The target is the nucleoside diphosphate kinase regulator from Marinilabiliaceae, possibly a single domain of it.

Target sequence: MAIKQIVQQNGKVFSWNEKAITHKDYDKIMHLLREDVGKAHVSPSSLHRLYLFAVNSVKYDSNDIPKDVVTLNSEVLLANADHQRQLVKIVLPEKIHGRHDISVYSLLGLACIGSRESECLQVQHHNSKQKLFVEKIMFQPEKENVPYL

Starting nanobody, numbered sequentially along the chain: QVQLVESGGGLVQAGDSLRLSCAASGRTSDIFMVAWFRQAPGKEREFVAAILWLIGFTYYADSVRGRFTISKDNAKNTVNLRMNSLKSEDTAIYYCAANTNDDGPGYNRPSLYDYWGQGTQVTVSS

Folding the sequences together gives this model.
Amino acid sequence: MAIKQIVQQNGKVFSWNEKAITHKDYDKIMHLLREDVGKAHVSPSSLHRLYLFAVNSVKYDSNDIPKDVVTLNSEVLLANADHQRQLVKIVLPEKIHGRHDISVYSLLGLACIGSRESECLQVQHHNSKQKLFVEKIMFQPEKENVPYL
Amino acid sequence: QVQLVESGGGLVQAGDSLRLSCAASGRTSDIFMVAWFRQAPGKEREFVAAILWLIGFTYYADSVRGRFTISKDNAKNTVNLRMNSLKSEDTAIYYCAANTNDDGPGYNRPSLYDYWGQGTQVTVSS
């Protein structure tokens, strides 16, 4: 298991597990949160977690975000501790269409958004913890020059 | 295509235990959640328990929490429902259901699930 370290860069302190977001995705998420406040279809806990992700993440222009970051509309191969794999695409709730789409409000979506390829995530639900691995980013809109998705 | 086949139903006495199995086949890597629902005669189909396919977190209806346990056998692509301390009100047809996307907020409504088994009868006599 790799040991993660804090890295200082250009006068800022970054942890290895610090999350990242593009300004474009930030704007989309903040718009989503404004529309969903007070609505019964989204739990207050999910709204709060997504809000904290958006405001606390390191911000990048779409052209500058590292290619190993999970962004909105990224297609990601996830793995559990038993090496079983699942392909997911992390989308805004209104964009759920077919197989593999998961809402950014979902447990897996909230865990993965803004994380890095090869990262081991700790996902918590009530008193249970499980490991989730971001095994491979199969598609990142920013890397493929389609950040407007 | 995901196919689900339930087994393990039967007639038991109140206080007994029973284990239901739901065998999944086809594109099982597409599954996000598997749930058990039940339907008693003259009643609406109601949520029993659910398990998140990849990382195994579980959800329970209040009426079964502490008595029923949902689990997944990764080697066999099977979701099991162990039902302890059975009561006459647990009598129902039990259905296994799966979805292949996750819109975030729900797990306990039948409309969230795209694939369904044919059901297995559980009857609890006093």

All structures and binding outcomes here are computed rather than measured.

What happens when the binder's CDR3 takes Asn101 to Ser and Gly106 to Leu? The starting design has no reliable modelled placement on the target, so neither residue has known partners. The candidate ranks lower. It cannot be placed either, leaving no contacts to explain the result, and the start remains the current lead.

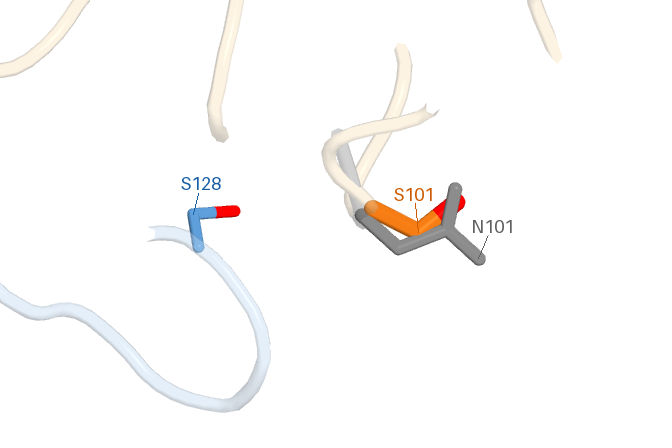
Asn101 to Ser near target Ser128, with the old binder laid onto the new pose (old side chain gray, new orange, target residues blue). The close-ups each come from a single predicted structure, whose polar contacts are dashed; only those that persist from model to model count as bonds in the text.

What about Phe32 to Ile in CDR1 with Trp53 to Arg in CDR2, two more positions without known partners? Predicted affinity is far higher, and both edits enter the current lead. The binder now has a defined placement, where Arg53 hydrogen-bonds to target Gln86 and the backbone of Arg85, and Ile32 grazes target Gln86, Asp101 and Ile102. Arginine may suit this polar strand better than tryptophan, but neither edit can be credited alone.

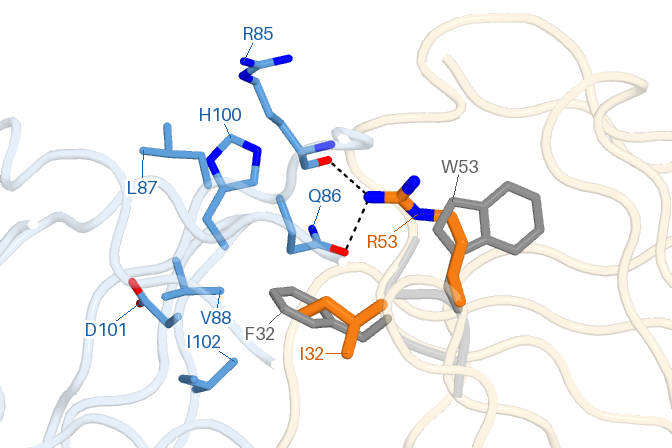
Phe32 to Ile and Trp53 to Arg, with target residues including Arg85, Gln86 and Ile102.

How do Thr58 to His and Tyr115 to Gln fare? Thr58 in CDR2 brushes target His125, while Tyr115 in CDR3 has no lasting partner. The pair brings a large predicted loss and is dropped. The placement becomes uncertain, and either edit could be responsible.

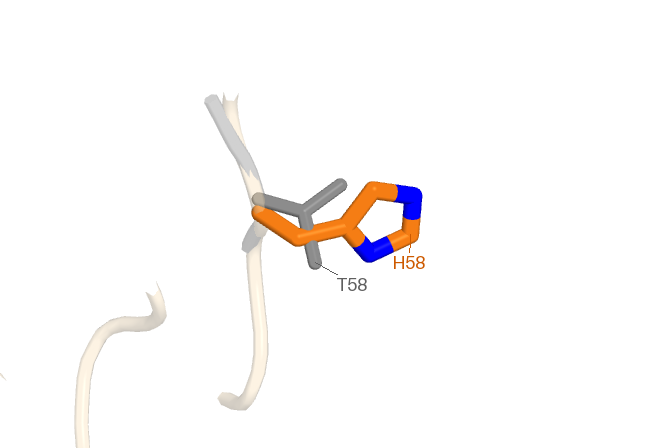
Thr58 to His laid onto the earlier pose, with no target residue close enough to draw.

What does Gly106 to Leu do alone, where the glycine makes no consistent contact? It is expected to reduce affinity and is not kept. Leu106 packs against target His41, but the binder's Pro105 loses that same partner, and its Ser29 and Arg53 lose hydrogen bonds to target Gln86. The new contact seems to cost more than it adds.

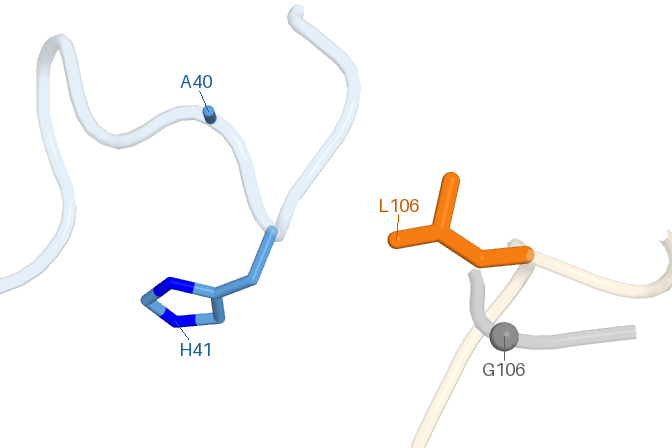
Gly106 to Leu beside target Ala40 and His41.

What follows from Thr58 to Gln with Gly104 to Met? Thr58 lightly touches target His125, and Gly104 in CDR3 skims target Ser103, Tyr105 and Ser106. This candidate ranks far lower and is set aside. No dependable placement survives, perhaps because methionine crowds the loop, though the two edits cannot be separated.

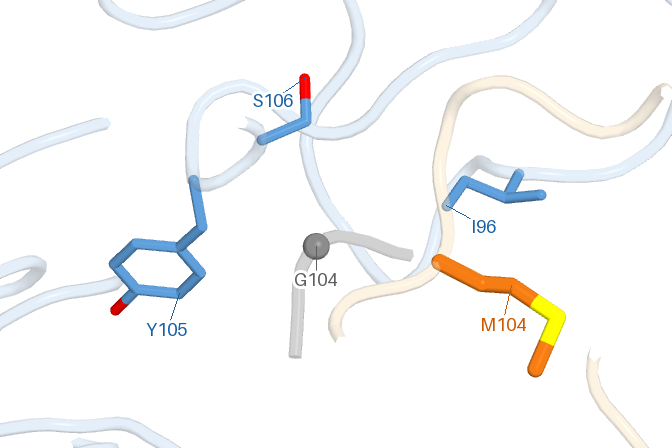
Gly104 to Met laid onto the earlier pose, near target Ile96, Tyr105 and Ser106.

How does the binder respond to Ile31 to Lys and Thr100 to Trp? Ile31 in CDR1 grazes target Gln86, while Thr100 in CDR3 rests against target Arg99 and shares a backbone hydrogen bond with target His100. The edits are predicted to be highly damaging and are discarded. The model no longer settles on a placement. Tryptophan's bulk or lysine's positive charge may be to blame.

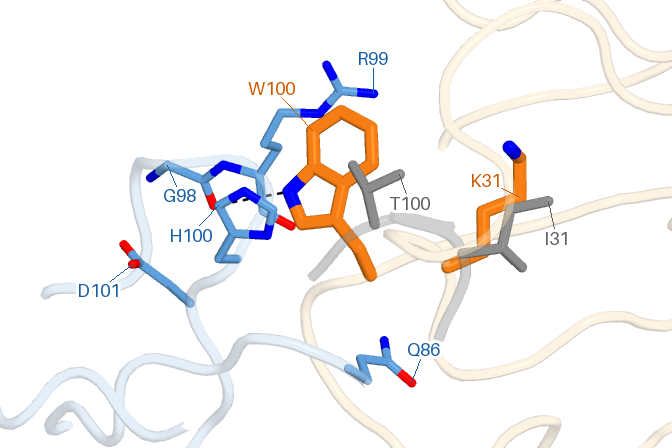
Thr100 to Trp and Ile31 to Lys, with target residues including Gln86, Arg99 and His100.

And Gly104 to Asn by itself, at the position skimming target Ser103, Tyr105 and Ser106? Predicted affinity is much lower, so glycine stays. As in the methionine candidate, the placement is uncertain. The loop may have no room for a side chain here, or may need a backbone bend that favors glycine.

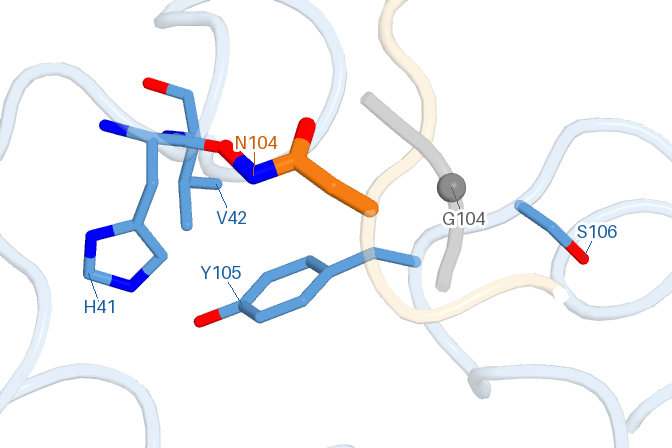
Gly104 to Asn among target His41, Val42, Tyr105 and Ser106.

What is the effect of Asp102 to Glu in CDR3? The aspartate pairs its backbone with target Asp101 and Ser103 and lies against target Ile102. The predicted loss is large, and aspartate stays. Glu102 keeps the backbone bonds but leans on target Ser106 instead, while binder Ser29 and Pro105 lose their holds on target Gln86 and His41. The charge is unchanged, so the extra length probably disturbs the fit.

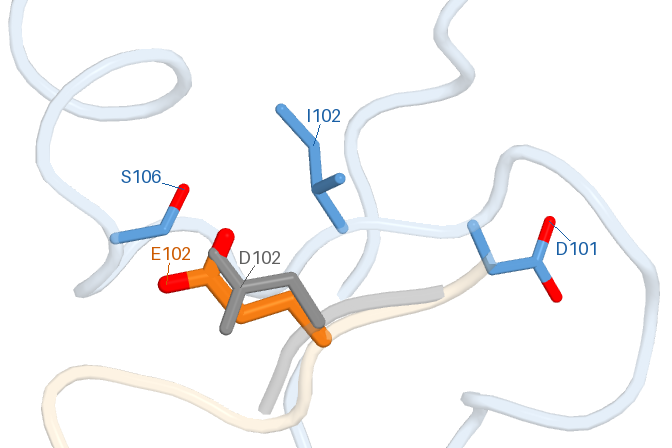
Asp102 to Glu with target Asp101, Ile102 and Ser106.

What about Thr100 to Glu, where threonine lies against target Arg99 and bonds to the backbone of target His100? The edit is expected to enhance affinity and joins the current lead. Glu100 makes the same contacts, so they do not explain the gain. A negative charge near the arginine plausibly helps, although no salt bridge is seen.

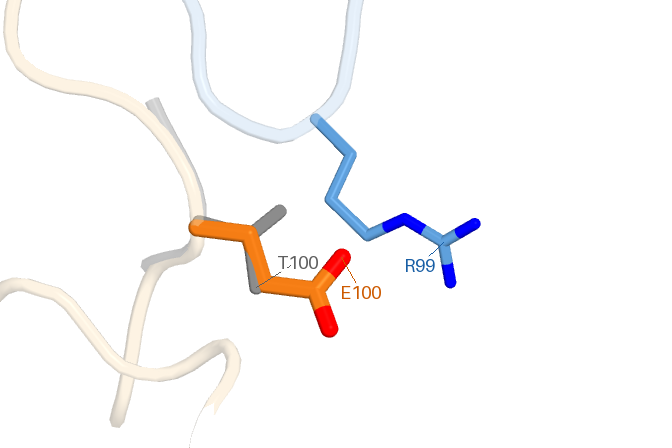
Thr100 to Glu beside target Arg99.

With Glu100 in place, how does Gly106 to Leu perform? The glycine still has no regular partner. The candidate ranks lower, and the current lead stands. Leucine again takes over target His41 from binder Pro105, and Phe57 in CDR2 loses its packing against target Lys129, suggesting a shift that reaches beyond CDR3.

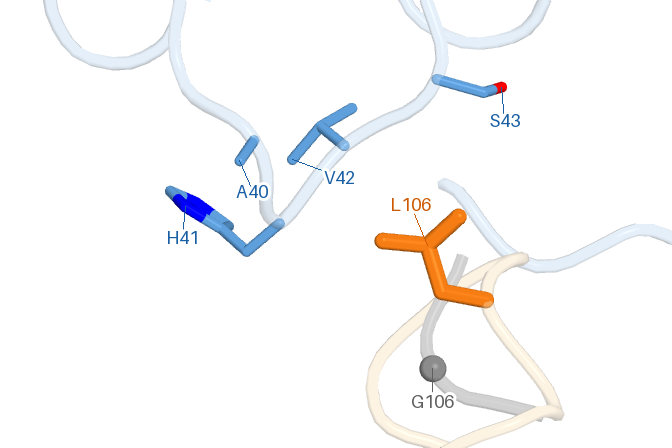
Gly106 to Leu near target Ala40, His41, Val42 and Ser43, with the old binder laid onto the new pose.

What if Asp103 to Pro accompanies Gly106 to Leu? Asp103 in CDR3 only brushes target Ile96, Ser103 and Tyr105, and Gly106 has no partner. The combination is predicted to be advantageous, and both edits enter the current lead. Pro103 grazes target Ile96 and Ser103, Leu106 replaces Pro105 against target His41, and Arg27 in CDR1 now meets target Arg99. Since leucine alone ranked lower, proline makes the difference, perhaps by stiffening the loop, but it is untested without leucine.

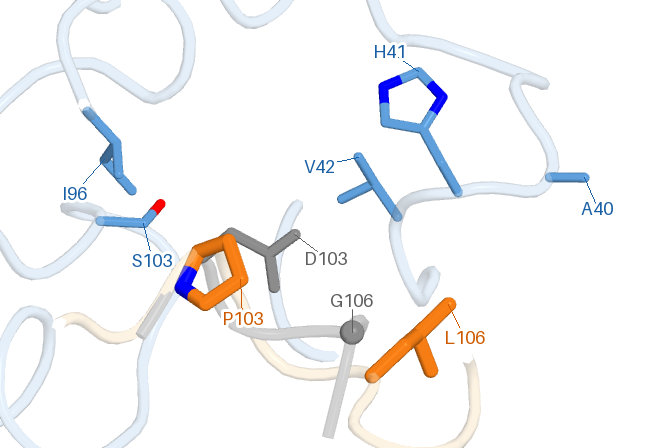
Asp103 to Pro and Gly106 to Leu, with target residues including His41, Ile96 and Ser103.

How do Asn101 to Ser and Pro105 to Asp compare? Asn101 sits against target Ile96 and Asp101, and Pro105 against target Ser46. Predicted affinity is about the same, and neither is adopted. Asp105 hydrogen-bonds to target Ser43 and Ser46 and packs against Val42 and Ser43. Ser101 makes only light contact, and binder Leu52 moves from target Leu108 to Leu107. The new bonds may merely repay the cost of taking a charge out of water.

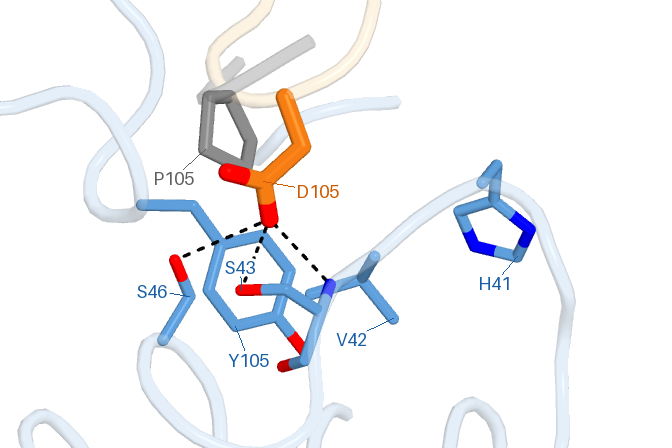
Pro105 to Asp, with target residues including Val42, Ser43 and Ser46.

And Pro105 to Asp with Asn108 to Pro? Pro105 touches target Ser46, while Asn108 in CDR3 has no stable contact. The pair is predicted to be tolerated without gain, leaving the current lead unchanged. Asp105 again bonds to both target serines, and Pro108 finds no partner. Binder Arg27 and Leu52 lose their packing against target Arg99 and Leu108, which may offset those bonds.

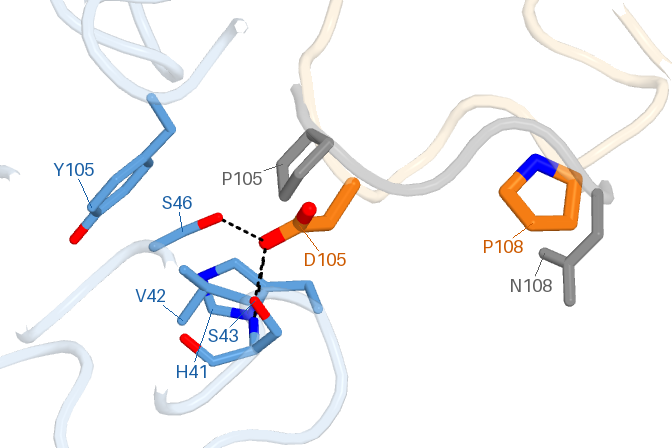
Pro105 to Asp and Asn108 to Pro, with target residues including Ser43 and Ser46.

What does Leu52 to Lys do in CDR2, where leucine nestles against target Leu108? It is expected to reduce affinity sharply, so leucine stays. Lys52 finds no lasting contact, and binder Ile55 and Phe57 lose target Val123 and Lys129, respectively. A charge probably suits this hydrophobic patch poorly and loosens the neighboring packing.

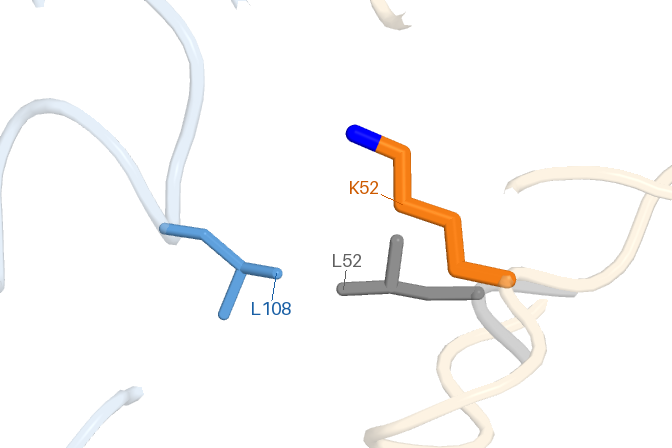
Leu52 to Lys beside target Leu108.

What about Asn101 to Ser alone, replacing a residue that lies against target Ile96 and Asp101? The candidate ranks about level and is not taken up. Ser101 only grazes those residues and target Gly98, suggesting that asparagine's closer packing contributes little.

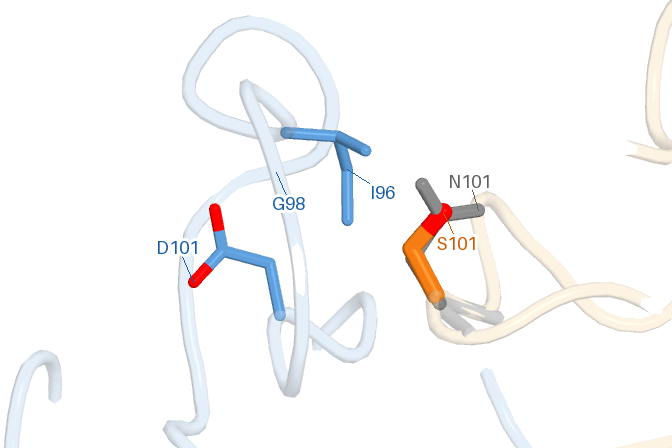
Asn101 to Ser with target Ile96, Gly98 and Asp101.

How do Leu106 to Trp and Arg109 to Asn turn out? Leu106 presses against target His41, while Arg109 in CDR3 has no consistent partner. The result is a predicted loss, and the current lead holds. Trp106 only brushes target Val42, Asn109 gains no partner, and binder Arg27 loses target Arg99. Tryptophan may be too large for the site, though the second edit could contribute.

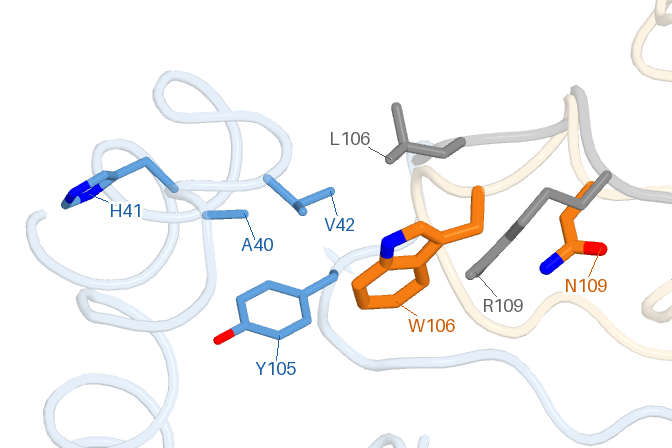
Leu106 to Trp and Arg109 to Asn, with target residues including His41 and Val42.

The best design overall carries Phe32 to Ile, Trp53 to Arg, Thr100 to Glu, Asp103 to Pro and Gly106 to Leu. It ranks far above the start, with a confidently predicted interface.

Final sequence: QVQLVESGGGLVQAGDSLRLSCAASGRTSDIIMVAWFRQAPGKEREFVAAILRLIGFTYYADSVRGRFTISKDNAKNTVNLRMNSLKSEDTAIYYCAANENDPGPLYNRPSLYDYWGQGTQVTVSS

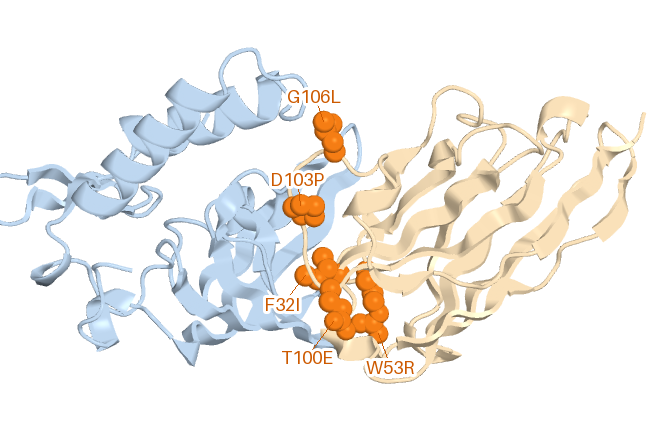
The final complex, with the target pale blue, the binder pale orange and side chains differing from the start as orange spheres.

What does this target want from a binder? The predictions favor hydrophobic side chains in CDR2: Leu52, Ile55 and Phe57 cover the patch around target Leu107, Leu108 and Val123, and Leu54 meets target Leu78, Asn80 and Gln86. They favor acidic residues near target Arg99, where binder Asp30 forms a salt bridge and Glu100 packs. Ile32 and Arg53 together accompany the arrival of a defined placement, though neither is a main contact in the final model.

In CDR3, the predictions favor backbone pairing with target His100, Asp101 and Ser103, a short aspartate at binder position 102, glycine at 104, and leucine at 106 against target His41 when Pro103 is present. Binder positions 101 and 105 tolerate serine and aspartate, respectively. The edits to avoid are lysine at 52, glutamate at 102, a side chain at 104 and leucine at 106 on its own. Tryptophan at 100 or 106 and replacements for Thr58 also look unfavorable, but appear only alongside other edits.